# Mutating a minibinder against a bacterial DUF1064 domain-containing protein

Target, a DUF1064 domain-containing protein: MPACDVKTQKPNKFHAVMCEADGIKFRSKKERRRYLELMALQNAGECWFLRQVPFYLPGNTKYVLDFLVFWKDGRQTFEDSKGKKTPMYIMKKKQVEALYPVRIVEP

Starting minibinder: SAFDEMAEVLKEQGYDDFAKVIESIREELESMSPKQAAKLLIKLIKIQLGAVDPKLAKEAADEFEERFKNQ

Predicted structure:
Amino acid sequence: MPACDVKTQKPNKFHAVMCEADGIKFRSKKERRRYLELMALQNAGECWFLRQVPFYLPGNTKYVLDFLVFWKDGRQTFEDSKGKKTPMYIMKKKQVEALYPVRIVEP
Amino acid sequence: SAFDEMAEVLKEQGYDDFAKVIESIREELESMSPKQAAKLLIKLIKIQLGAVDPKLAKEAADEFEERFKNQ
Repeated sequence: MPACDVKTQKPNKFHAVMCEADGIKFRSKKERRRYLELMALQNAGECWFLRQVPFYLPGNTKYVLDFLVFWKDGRQTFEDSKGKKTPMYIMKKKQVEALYPVRIVEP
Repeated sequence: SAFDEMAEVLKEQGYDDFAKVIESIREELESMSPKQAAKLLIKLIKIQLGAVDPKLAKEAADEFEERFKNQ
């Protein structure tokens, strides 16, 4: 269940706008904010980025990365904008970093 | 399209997982210029396919670069 971190008991237009941009619903305000930052950087020619990039793992499972950013200087950054603490998340992140030449960071 | 051709080749080579990745981001790639999409795809090939089969990743990246260098 995607949940916006805005503390309300009832959804309303204000709450929905806080978790949505460009027709995309985000799981958190943090993810939405990073998307808007990356859109601005991309429009300025500083990077290109992809959203929701799967990294497949053994056992027919996958880890879905929030943002894969390609900077104009040739670097890549692998961003996950949520601090998930579940054992499953921790295990999948470790597997991705062991199998792929990536280090996932929280921006 | 070149993305469909690449995905089919990857499936025939037994790399279904990477073919699924391409299909997952296909709309984003198609919203870019062909040259930009090729640049990102080449980088993604090296990151993901290169982890499993470095030789195939190099061959695929080289072929994709050749196909789109005149775009």

All structures and mutation effects described here come from computation, and none is measured in an experiment.

## Trial 1: Q48A

Once Q48A is made, the binder is predicted to grip the target far more loosely than the incumbent, here the starting design. Q48, on binder helix 3, hydrogen-bonds to the backbone of target P54 and lies against target F55 and Y100. Alanine's methyl side chain cannot make that bond, and the mutant has no reliable placement on the target. Q48 stays.

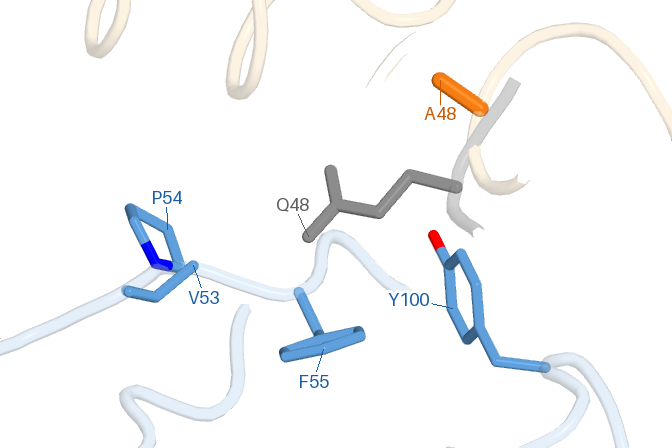
Q48A laid onto the incumbent's pose, with the old side chain gray, the new one orange, and target V53, P54, F55 and Y100 blue. Throughout, dashed lines are the polar contacts of just the one model drawn; some don't hold up in repeat predictions, and the text doesn't count them.

## Trial 2: L40I

Mutant L40I shows enhanced predicted binding. Both side chains reach from binder helix 3 to the same hydrophobic patch, target W48, L50 and F70. Isoleucine branches closer to the backbone and may fit that surface more snugly, though the unchanged partners do not establish a reason. L40I is carried forward as the new incumbent.

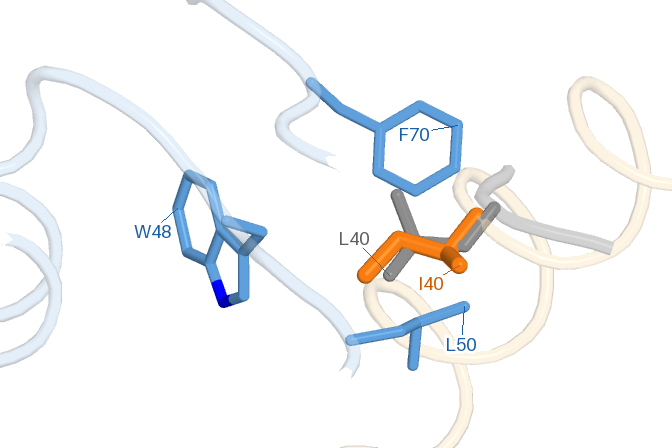
L40I beside target W48, L50 and F70.

## Trial 3: Q48I

The computed outcome for Q48I, compared with the incumbent, is a large loss. Isoleucine gives up the hydrogen bond to target P54, touching target V53 and Y56 and bonding through its own backbone to target Y100. The binder shifts: its D17, K20 and V21 leave target Y56, its Y15 moves in there, and its D17 meets target P54 and K62. Hydrophobic bulk apparently cannot hold the original alignment. Q48 stays.

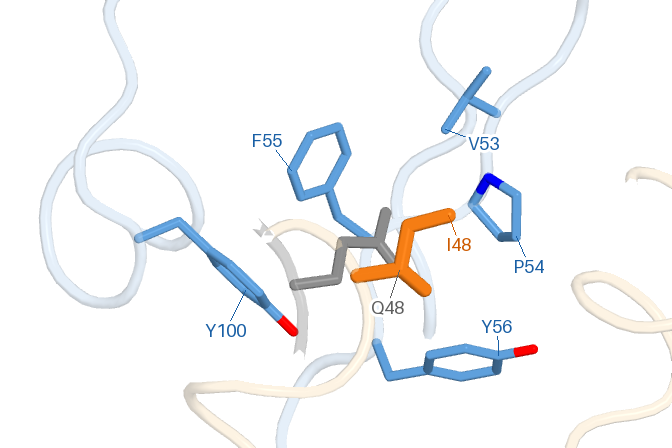
Q48I with target V53, P54, F55, Y56 and Y100.

## Trial 4: I25Y

With I25Y in place, the binder is expected to bind far worse. I25, on binder helix 2, only grazes target L50, R51 and V53. Tyrosine rests against target L50 and V53 and hydrogen-bonds to the backbone of target R51 and Q52. However, binder S24 loses target P54, and binder E28 loses both target L50 and its bond to the target R51 backbone. The large ring seems to win its contacts by displacing its neighbours. I25 is kept.

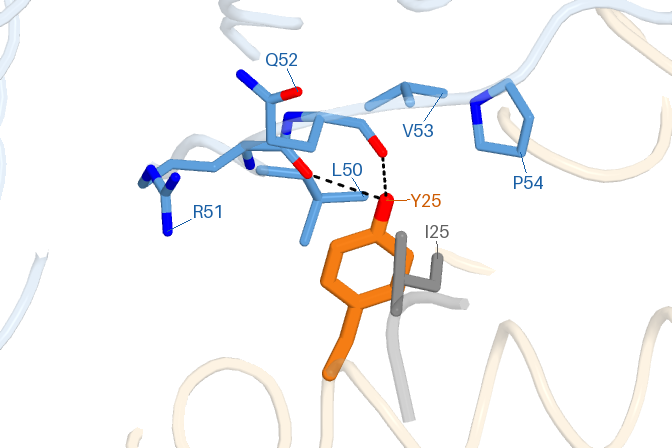
I25Y alongside target L50, R51, Q52, V53 and P54.

## Trial 5: Q48L

It would seem that Q48L leaves predicted affinity far lower. Leucine keeps contact with target F55, adds target V53 and bonds through its backbone to target Y100, but the bond to target P54 is gone. In the shifted pose, binder D17 forms a salt bridge with target K62, the binder F18 backbone bonds to target Y56, and binder I25 reaches target W48. Binder K20 and V21 lose target Y56, and binder S24 loses target P54. Leucine is close to glutamine in size, which points to the amide as the missing feature. Q48 stays.

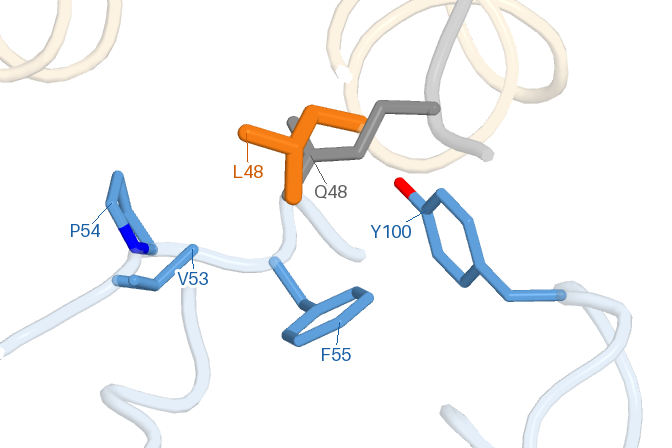
Q48L near target V53, P54, F55 and Y100.

## Trial 6: Q48K

Q48K strongly destabilizes the modelled complex. Where glutamine engages target P54, F55 and Y100, the lysine mutant yields no trustworthy pose. Lysine can donate hydrogen bonds, but its longer, charged side chain probably suits this aromatic site less well than a neutral amide. The mutation is dropped.

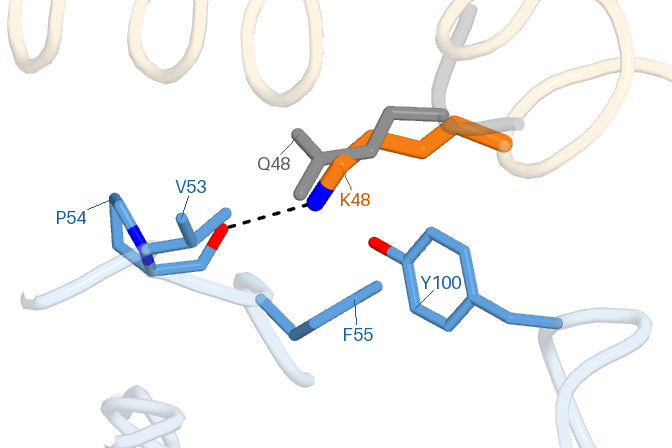
Q48K with target V53, P54, F55 and Y100.

## Trial 7: Q36A

Once Q36A is made, the binder is predicted to hold the target about as tightly as the incumbent does. On binder helix 3, alanine touches target W48 just as glutamine does, suggesting that this contact has little need of the amide. The incumbent keeps Q36.

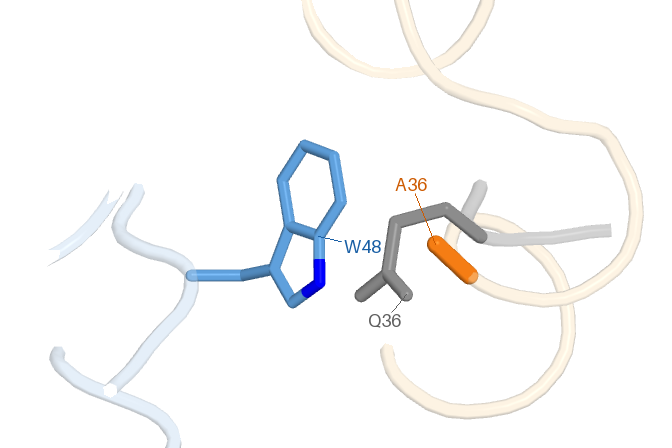
Q36A next to target W48.

## Trial 8: E28Q

For mutant E28Q, computed binding is enhanced. Either residue, on binder helix 2, lies against target L50 and R51 and hydrogen-bonds to the R51 backbone, so the contacts alone do not explain the gain. Glutamate shows no salt bridge with that arginine, and a neutral amide may be cheaper to shield from water while still bonding to the strand. The incumbent becomes E28Q/L40I.

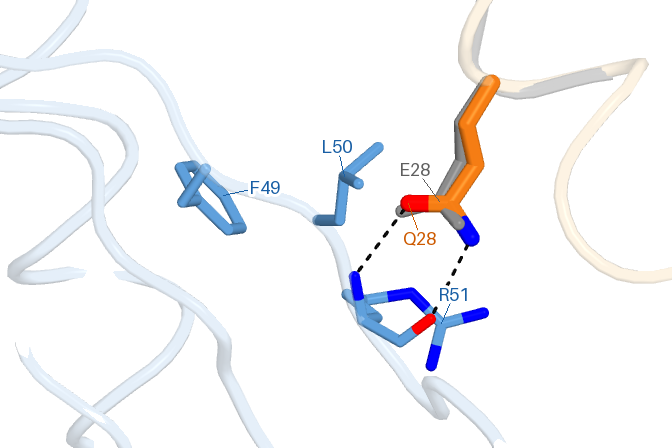
E28Q beside target F49, L50 and R51.

## Trial 9: I25L

Against the incumbent, the predicted outcome for I25L is a wash. Isoleucine skims the target strand from L50 to V53, whereas leucine settles against V53. Binder L44 gains contact with target L50 while binder S24 loses target P54, changes that may offset each other. I25 is kept.

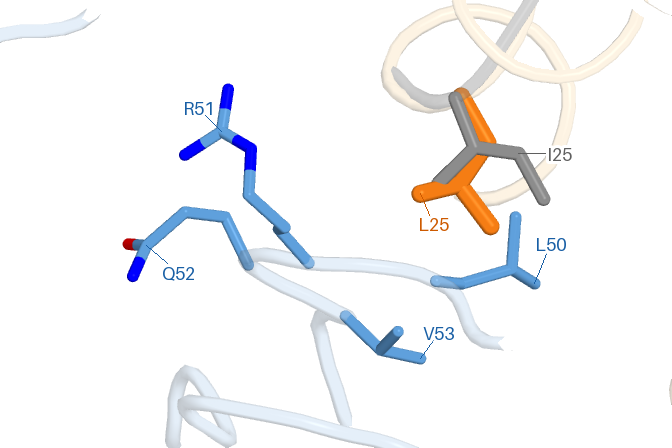
I25L with target L50, R51, Q52 and V53.

## Trial 10: Q48A

With Q48A placed in the E28Q/L40I incumbent, the binder is expected to bind far worse. Alanine only brushes target Y100, with no bond to target P54 and no contact with target F55. Binder M32 also loses target W48. The two adopted mutations apparently cannot make up for this glutamine, and Q48 stays.

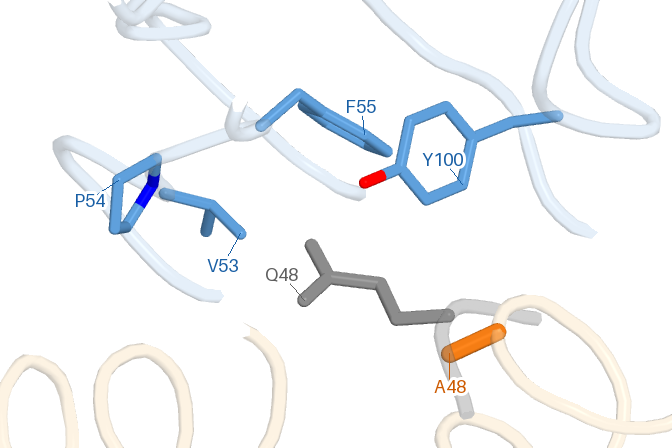
Q48A near target V53, P54, F55 and Y100.

## Trial 11: I25V

I25V appears to leave predicted affinity where it was. Valine exchanges isoleucine's glancing contacts for packing against target L50, and binder K43 gains a hydrogen bond to the target G74 backbone. Taken with leucine and tyrosine, this suggests that position 25 accepts modest aliphatic side chains but lacks room for a large ring. The incumbent is unchanged.

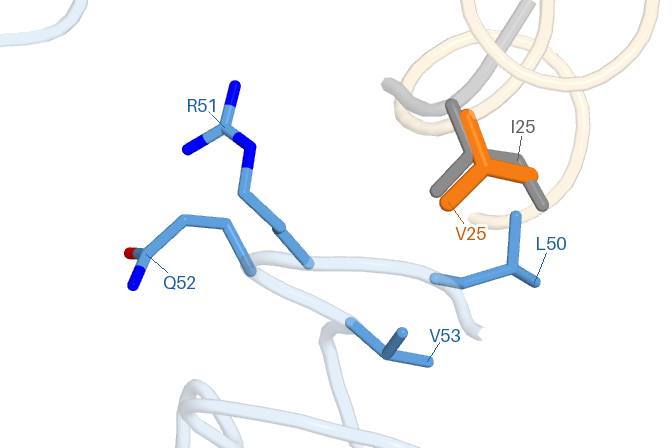
I25V alongside target L50, R51, Q52 and V53.

## Trial 12: Q28Y

Q28Y is computed to destabilize the complex severely. Glutamine fits against target L50 and R51 and bonds to the R51 backbone, while the tyrosine mutant cannot be placed with confidence. A rigid ring probably cannot reproduce the bond that both glutamate and glutamine make. Q28 is retained.

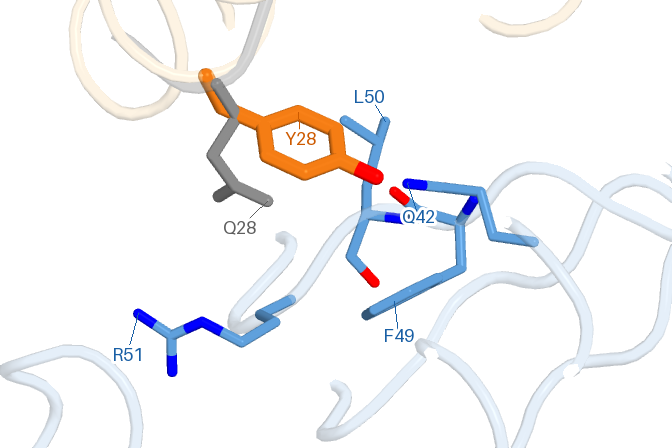
Q28Y laid onto the incumbent's pose, with target Q42, F49, L50 and R51.

## Trial 13: K43S

After K43S, the predicted grip on the target is about as tight as the incumbent's. Serine, on binder helix 3, preserves lysine's contact with target F70, so neither length nor positive charge seems necessary here. The incumbent keeps K43.

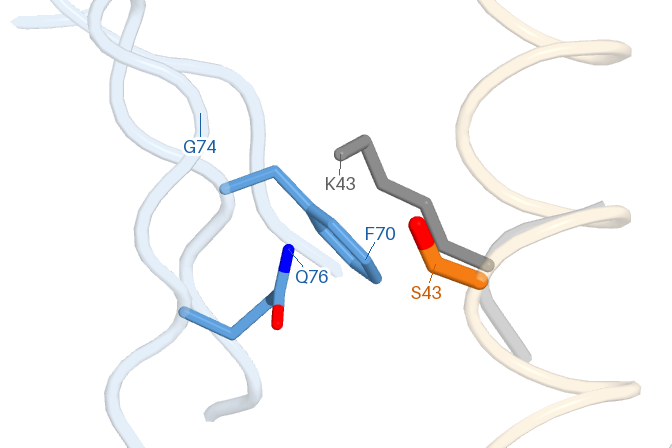
K43S with target F70, G74 and Q76.

## Trial 14: Y15Q

Mutant Y15Q has enhanced modelled binding. Position 15 lies in a binder loop, where neither residue makes a lasting contact with the target. Elsewhere, binder I47 gains contact with target Q76. The effect may be indirect, perhaps through how the loop sets the helices, but the contacts leave the cause open. The incumbent becomes Y15Q/E28Q/L40I.

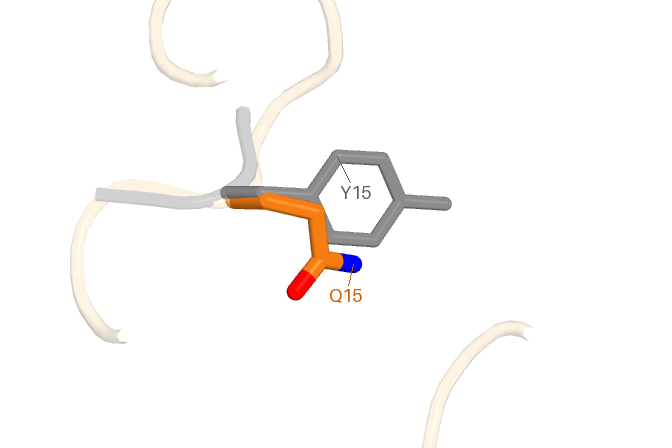
Y15Q, with no target residue near enough to be drawn.

## Trial 15: K43I

The computed outcome for K43I, relative to the incumbent, is roughly even. Isoleucine keeps lysine's contact with target F70 and adds target Q76, while binder I47 loses that same Q76 and binder I40 loses target W48. Packing seems to be redistributed without net benefit. K43 stays.

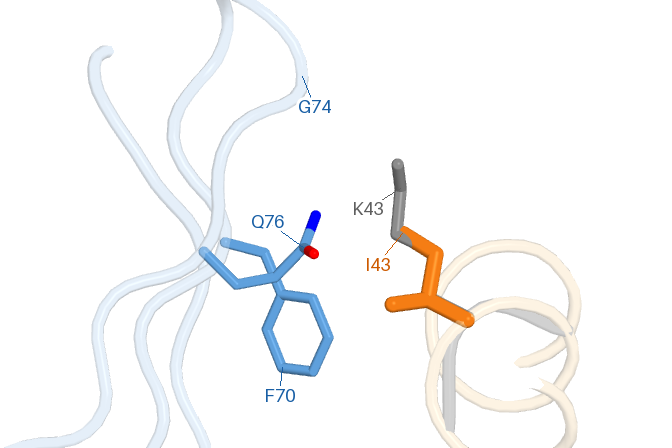
K43I beside target F70, G74 and Q76.

## Trial 16: D17V

With D17V in place, the binder is predicted to bind far worse. Valine, on binder helix 2, touches target Y56 as aspartate does. The differences lie farther away: binder I47 gains target F55, binder I40 loses target W48, and binder A51 loses target Y100. Aspartate often stabilizes the start of a helix and valine does so poorly, so the helices may sit differently, although the contacts do not settle this. D17 is kept.

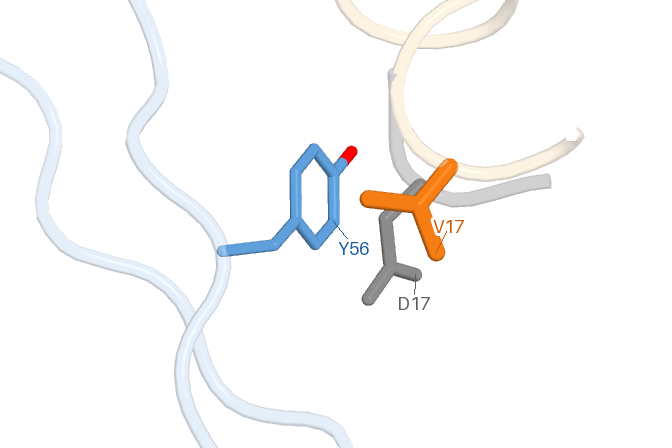
D17V next to target Y56.

## The final design

The best design is Y15Q/E28Q/L40I, predicted to bind far better than the starting design and with a confidently modelled interface.

Final sequence: SAFDEMAEVLKEQGQDDFAKVIESIREQLESMSPKQAAKILIKLIKIQLGAVDPKLAKEAADEFEERFKNQ

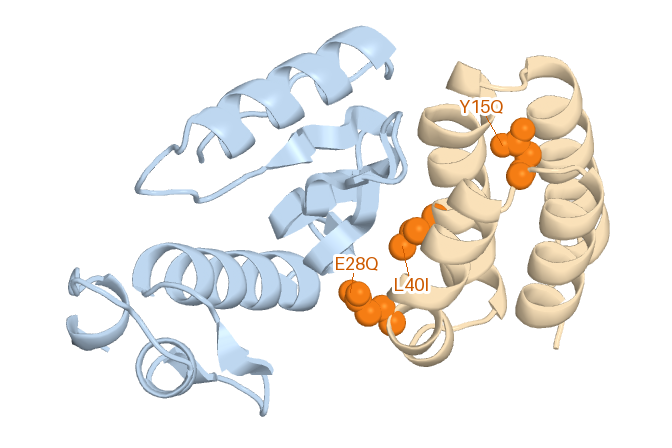
The whole final complex, with the target pale blue, the binder pale orange and the Y15Q/E28Q/L40I side chains as orange spheres.

## What this target wants from a binder

The predictions favor two helices covering the target's hydrophobic strands, with neutral amides bonding to its backbone. Binder Q48 bonds to target P54 beside target F55 and Y100, and alanine, isoleucine, leucine and lysine all fare far worse. Binder position 28 bonds to target R51, with glutamine preferred to glutamate and strongly preferred to tyrosine.

On the patch of target W48, L50 and F70, isoleucine is favored over leucine at binder position 40. Binder D17 is preferred to valine beside target Y56, and glutamine to tyrosine at binder loop position 15. Binder K20, V21 and S24 cover target P54 and Y56, binder I47 meets target Q76 and F78, and binder A51 meets target Y100, though no alternatives are tested at these positions.

Binder position 36 tolerates alanine, 43 tolerates serine or isoleucine, and 25 tolerates leucine or valine. The predictions argue against a bulky ring at 25 or 28, and against gaining new contacts at the cost of the hydrogen bonds to the backbone of target R51 and P54.